# Mutating a minibinder against a bacterial sulfur carrier

The starting design is a 67-residue minibinder that lays two helices against the bacterial molybdopterin synthase sulfur carrier subunit.

Target: MSKSSISVTVKLFAAFQEAYGVSELTLEFPQETTVSQVLEHSIAQYPQLEHWRDRTRFGLNLEFVSPDTLLQDGDEVVLIPPVSGG

Starting design: PPLSPAEFVRLAERWIPFMGKVIEFLAETARGSARDRRTFDRHVRDLFGLFEAWVEKERRKAAEAAQ

Folding the sequences together gives this model.
């Protein structure tokens, strides 16, 4: 029964919402996944989102957090791109 | 069922500071173009939609805990 994966809700904003076509996803990740790896998952699926990699901020459970912050089961992540891409 | 006023205050106390920081970030990254103003406006609308969804999720959790 025990699995080494965590379940994370990802709230999708602006360009991310447009790419996925939904405002929310539930994704599974291994234990010890960082919040920035959620963004990398999105870029792997929609390569055009690479444009936003260095400018995207991370909300985790209603707080801004560093990209290195570890996720826990049941966490909510928000990917927040800037208004201007350049 | 609606959240109690005390429950709502607790949610608002977490949400408002986060919202302010996000809006500040969005405003700082907007330039002056009409395109950027439209994009900023859309981000703000999405942000309020997120709040509404968060409140609804908390209503469901409170209802389940009461059972």
């Amino acid at each position: 029964m025990s699995k080494s994966s965590i379940s994370v809700t990802v709230k999708l904003f602006a360009a991310f919402q447009e790419a996925y076509g939904v405002s929310e996803l539930t994704l599974e990740f291994p234990q010890e996944t960082t919040v920035s790896q959620v963004l990398e998952h999105s870029i792997a699926q929609y390569p055009q989102l690479e444009h936003w990699r260095d400018r995207t901020r991370f909300g985790l459970n209603l707080e801004f957090v560093s990209p290195d912050t570890l996720l826990q089961d049941g966490d909510e992540v928000v990917l927040i791109p800037p208004v201007s891409g350049g | 069922p609606p959240l109690s006023p005390a429950e709502f205050v607790r949610l608002a106390e977490r949400w408002i500071p986060f919202m302010g920081k996000v809006i500040e970030f969005l405003a700082e990254t907007a330039r002056g173009s009409a395109r950027d103003r439209r994009t900023f406006d859309r981000h703000v609308r999405d942000l309020f939609g997120l709040f509404e969804a968060w409140v609804e999720k908390e209503r469901r959790k409170a209802a389940e805990a009461a059972q």

On the binder's first helix, F18, V22 and F25 cover a patch around target F64 and I80. The second helix lies over target F13 and A14, while residues in and around the connecting loop surround target V83. All structures and binding changes here are computational predictions, not observations. Mutations are in the binder, and each mutant is compared with the parent, the best design so far.

## F25W and T39E

What happens when F25, against target R57 and I80 to P82, grows, and T39, against target V83, becomes charged?

The modelled interaction holds steady, and the parent stays. W25 keeps the same partners while E39 only grazes V83, suggesting that position 25 has room for a larger ring.

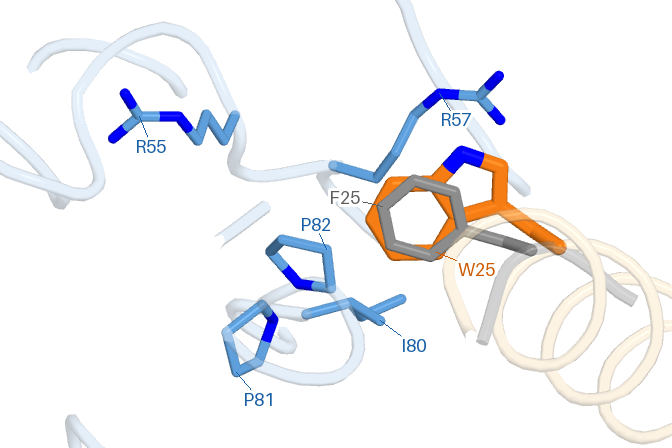
F25W near target R57 and I80 to P82, with the old side chain gray, the new orange and target residues blue. The close-ups each come from a single predicted structure, whose polar contacts are dashed; the discussion ignores those that don't recur across predictions.

## T29Y and R31M

T29 touches target P82 and hydrogen-bonds to the V83 and S84 backbone, while binder R31 bonds to target G86. What do tyrosine and methionine do here?

The mutant is far less likely to bind, by the model, and cannot be placed reliably. Tyrosine may crowd the target's tail, though neither mutation is tested alone.

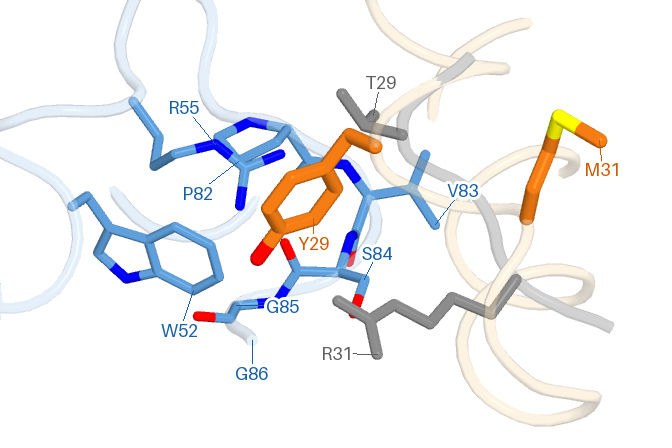
T29Y and R31M overlaid on the parent's pose, near target P82 to G86.

## R31T and L47Y

What if R31, bonded to target G86, becomes threonine, and L47, against target F13, becomes tyrosine?

Predicted binding is about the same, so neither is kept. Y47 reaches target I80 as well as F13, and T31 loses the G86 bond, which may be dispensable.

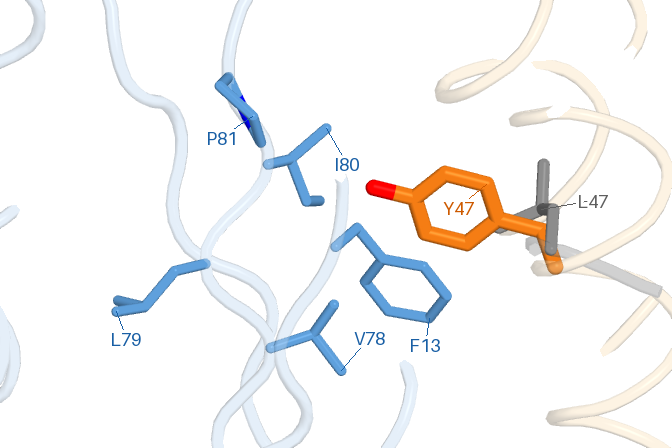
L47Y beside target F13 and I80.

## H43M and D46Q

H43 rests on target A14 and V83, and D46 on target F13. How do methionine and glutamine compare?

The modelled interaction gets stronger, and this mutant becomes the parent. M43 lies against target F13, A14 and P81, while Q46 keeps F13 and hydrogen-bonds to target Q17. A flexible nonpolar chain and a neutral amide probably suit this hydrophobic patch, though their shares are unknown.

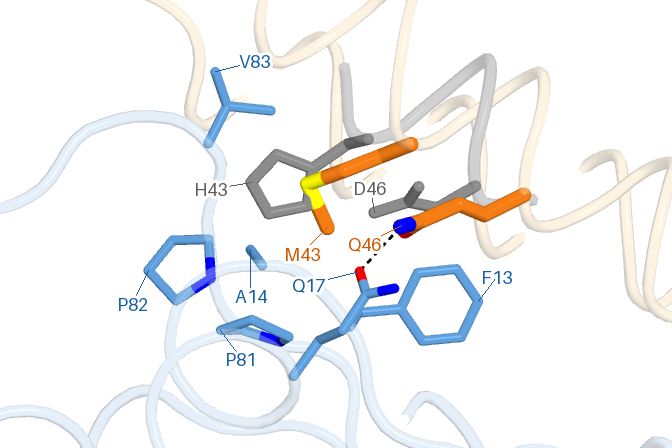
H43M and D46Q among target F13, A14, Q17 and P81.

## R14F and T29W

R14 now just brushes target L62, while T29 holds target P82 to S84. What follows when both turn aromatic?

By the model, binding becomes far less likely, with no dependable pose. A second large ring at position 29 hints at limited room, although R14F may contribute.

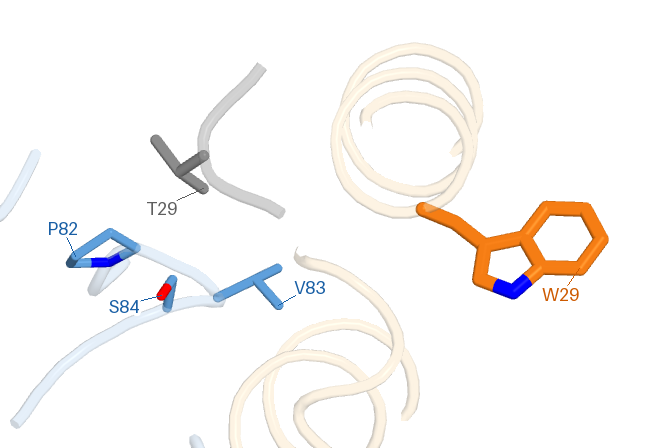
T29W overlaid on the parent's pose, beside target P82, V83 and S84.

## D36E and F40A

D36 touches target V83 and S84, and F40 also meets V83. What comes of lengthening the first and trimming the second?

The modelled interaction gets weaker. Both keep their partners, so the contacts explain little, although binder L50 leaves target F13. Losing the ring may loosen the packing around V83.

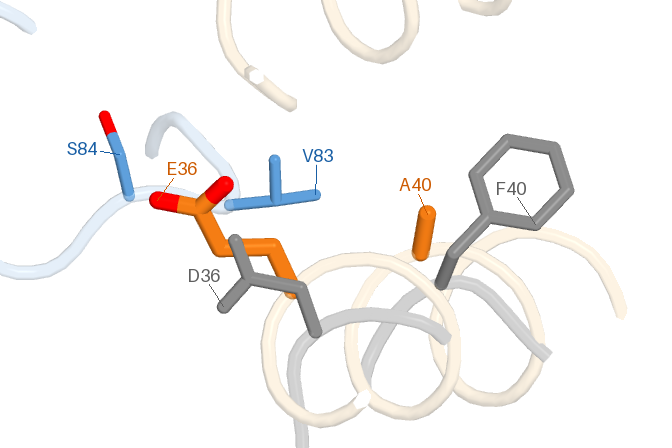
D36E and F40A next to target V83 and S84.

## F40I and Q46M

F40 meets target V83, while Q46 touches target F13 and bonds to Q17. How do isoleucine and methionine fare?

This mutant is less likely to bind, by the model. Both still touch V83 or F13, but the Q17 bond disappears and binder L50 again leaves F13. The missing amide, the missing ring or both could be responsible.

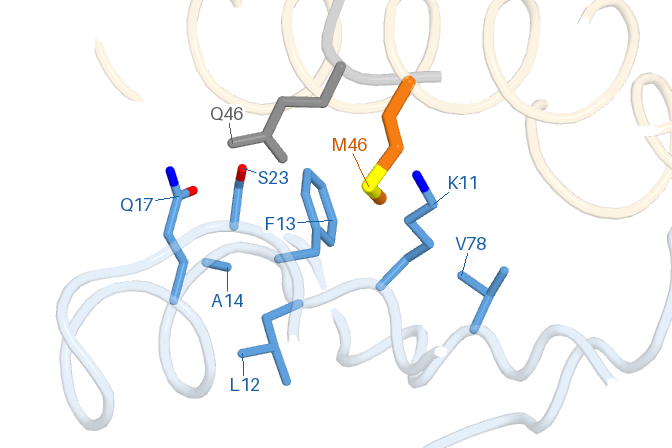
Q46M near target F13 and Q17.

## T29A and K57H

What if T29, on target P82 to S84, shrinks, and K57, salt-bridged to target E76, becomes histidine?

The result is a weaker modelled interaction. A29 retains P82 and the S84 bond but loses the bond to V83, and H57 gives up the salt bridge. Either lost polar contact might account for it.

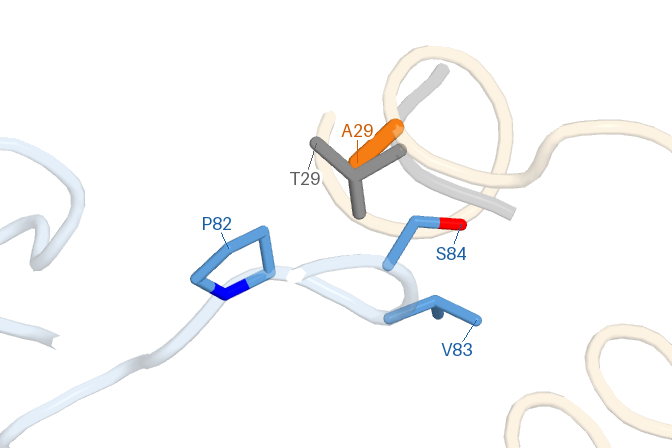
T29A beside target P82, V83 and S84.

## F40Y and L47M

F40 sits on target V83 and L47 on target F13. Do tyrosine and methionine make a difference?

Binding is about as likely as before, by the model, and the parent is retained. Y40 keeps V83, and M47 adds target I80. Set beside alanine and isoleucine, tyrosine hints that position 40 prefers a ring.

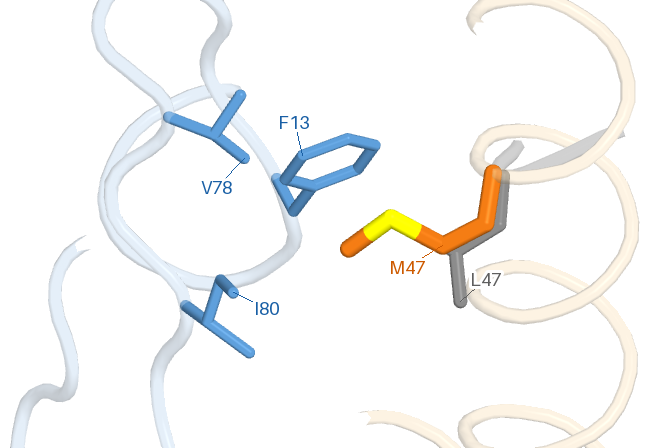
L47M with target F13, V78 and I80.

## L11Q and R31E

Binder L11 has no lasting target contact, and R31 now only skims target S84. What do a polar group and a reversed charge bring?

They strengthen the modelled interaction, and both join the parent. Q11 grazes target L62, and E31 settles against S84. Binder W15 gains target K11 and F18 gains target V78, while Q46 loses target Q17 and W54 loses L62. A small shift in seating may underlie the gain, but neither mutation can be singled out.

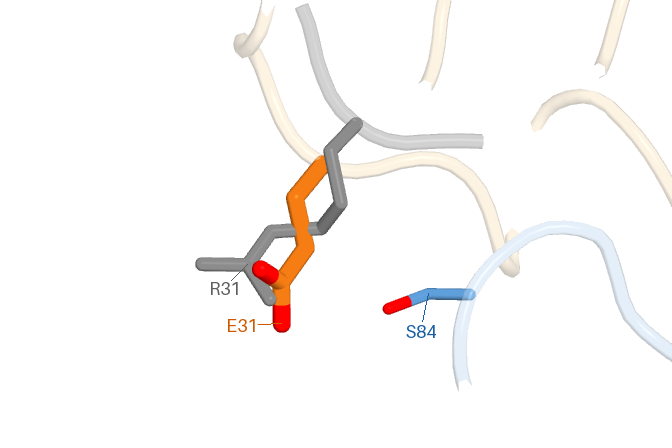
R31E next to target S84.

## F25Y and E31G

F25 covers target R57 and I80 to P82, and E31 touches target S84. What if the ring gains a hydroxyl and the glutamate becomes glycine?

The modelled interaction weakens. Y25 bonds to the backbone of target R55 but leaves P81, and G31 makes no lasting contact. Glycine may leave the loop too flexible, though the ring's altered contacts could also matter.

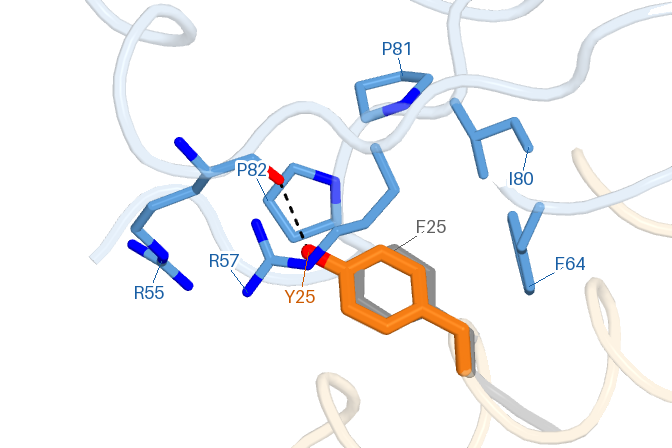
F25Y among target R55, R57 and I80 to P82.

## K21R and F25Y

What if the same mutation of F25, on target R57 and I80 to P82, comes with arginine for K21, which hardly reaches target F64?

The modelled interaction is essentially unchanged, and the parent stays. R21 leans on F64, and Y25 again bonds to target R55. This points to glycine as the likelier cause of the previous loss.

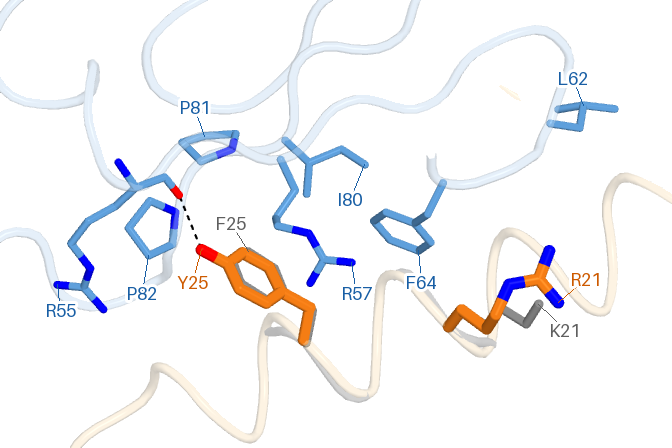
F25Y and K21R near target R55, R57 and F64.

## K21R and K57R

K21 skims target F64, and K57 now pairs with target E24, close to the like charge of target K11. How do two arginines compare?

They leave predicted binding about level and are not kept. R21 rests on F64, while binder E31 slips off target S84. The new arginine at 57 keeps both the attraction and the repulsion, so it probably changes little.

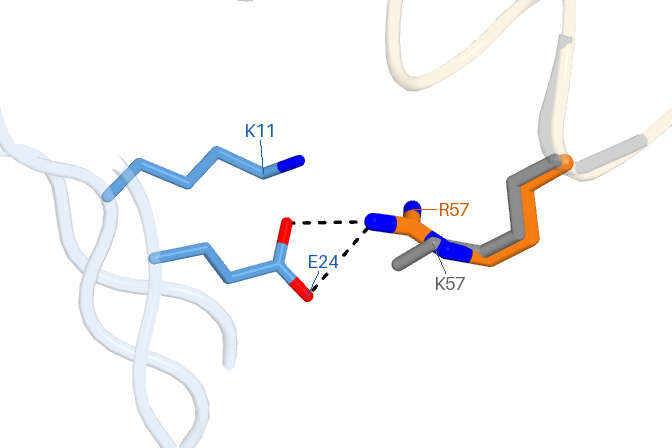
K57R with target K11 and E24.

## R14P and F40I

R14 bonds to the backbone of target N61 and touches L62, while F40 meets target V83. What do proline and isoleucine do?

The modelled interaction gets much weaker. P14 loses the bond and scarcely reaches L62, I40 keeps V83, and binder W15 and F18 lose target K11 and V78, respectively. Proline probably distorts the first helix, adding to any cost of F40I.

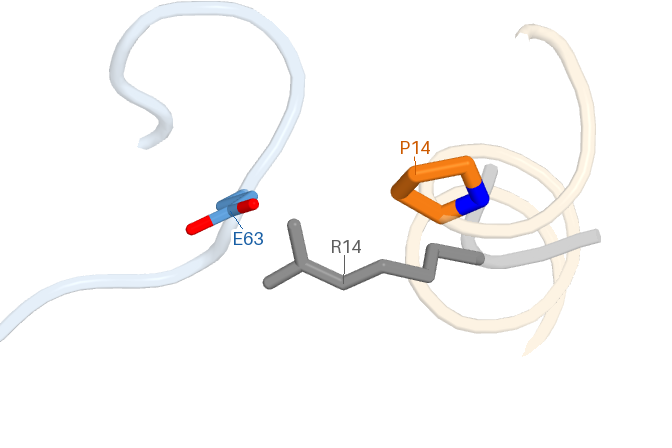
R14P near target E63, with the parent overlaid on the mutant's pose.

## D36H and Q46L

D36 touches target V83, while Q46 touches target F13 and now bonds to the A14 backbone. What about histidine and leucine?

Binding is less likely, by the model. H36 adds target S84, which binder E31 leaves, and L46 touches F13 and A14 without the bond. As with methionine, position 46 may miss its polar group, though D36H could share the blame.

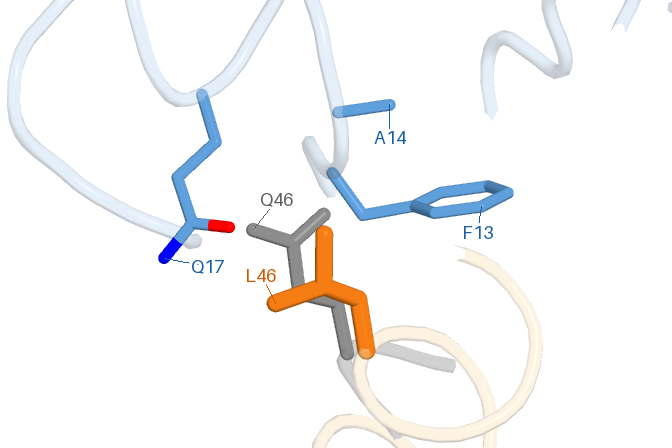
Q46L beside target F13, A14 and Q17.

## M43H and Q46D

M43 spans target F13, A14, P81 and V83, and Q46 engages the first two. What happens when the starting residues return?

The mutant is far less likely to bind, by the model. H43 loses P81, D46 keeps glutamine's contacts, and binder W15 leaves target K11. These modest changes suggest a further cost from burying more polar groups beside F13.

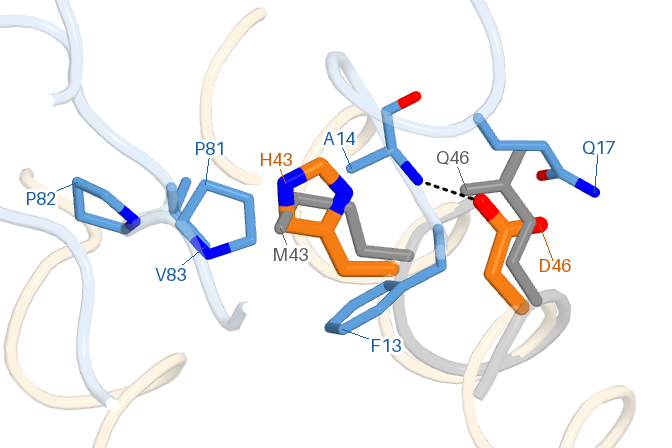
M43H and Q46D among target F13, A14, P81 and V83.

## K21V and V22W

K21 brushes target F64, and V22 sits on target F64 and I80. What if the first shrinks and the second grows?

Binding becomes much less likely by the model, which finds no trustworthy pose. Tryptophan is plausibly too large for valine's space, although K21V is not tested separately.

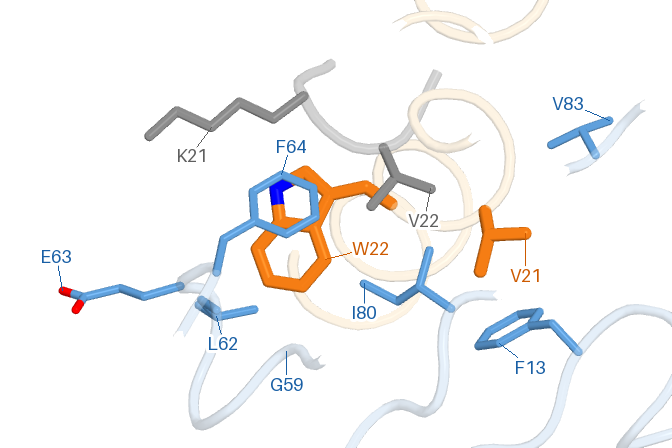
V22W and K21V near target F64 and I80.

## F18Q and L47I

F18 contacts target G59, L62, E63, F64, V78 and I80, while L47 now only grazes target F13. How do glutamine and isoleucine fare?

The modelled interaction is far weaker. Q18 touches E63 and bonds to the F64 backbone but abandons the other partners, while I47 rests on F13. Most likely, a hydrogen bond cannot replace the ring's broad nonpolar contact.

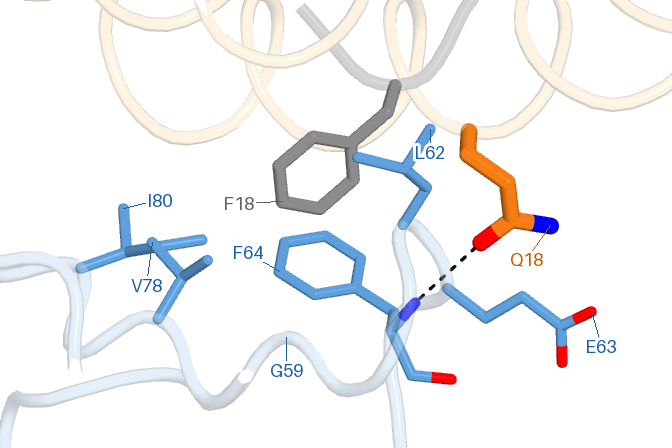
F18Q among target G59, L62, E63, F64, V78 and I80.

## The best design and what the target wants

The best design carries L11Q, R31E, H43M and D46Q. Its predicted pose is confident, and it is far more likely to bind than the start, by the model.

Final design: PPLSPAEFVRQAERWIPFMGKVIEFLAETAEGSARDRRTFDRMVRQLFGLFEAWVEKERRKAAEAAQ

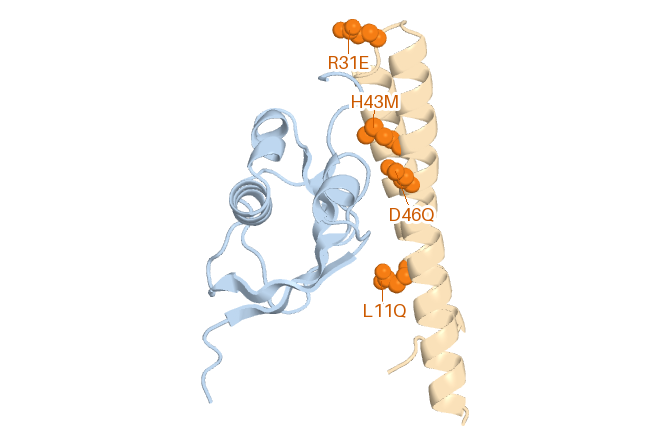
The final complex, with the target pale blue, the binder pale orange and side chains that differ from the start as orange spheres.

The predictions favor a nonpolar core on the first helix: a ring at 18, a compact side chain at 22 and an aromatic at 25, together covering target L62, F64 and I80 to P82. On the second helix, they favor methionine at 43 with neutral, polar glutamine at 46 over target F13 and A14. Around target V83 and S84, they favor threonine at 29, a ring at 40 and glutamate at 31, the last introduced together with glutamine at 11.

Because the mutations come in pairs, these preferences are inferences. Position 47 appears tolerant, as do 21 and 57 toward arginine. The predictions argue against bulky rings at 22 or 29, proline at 14, glycine at 31, a polar replacement at 18, and acidic or purely nonpolar side chains at 46.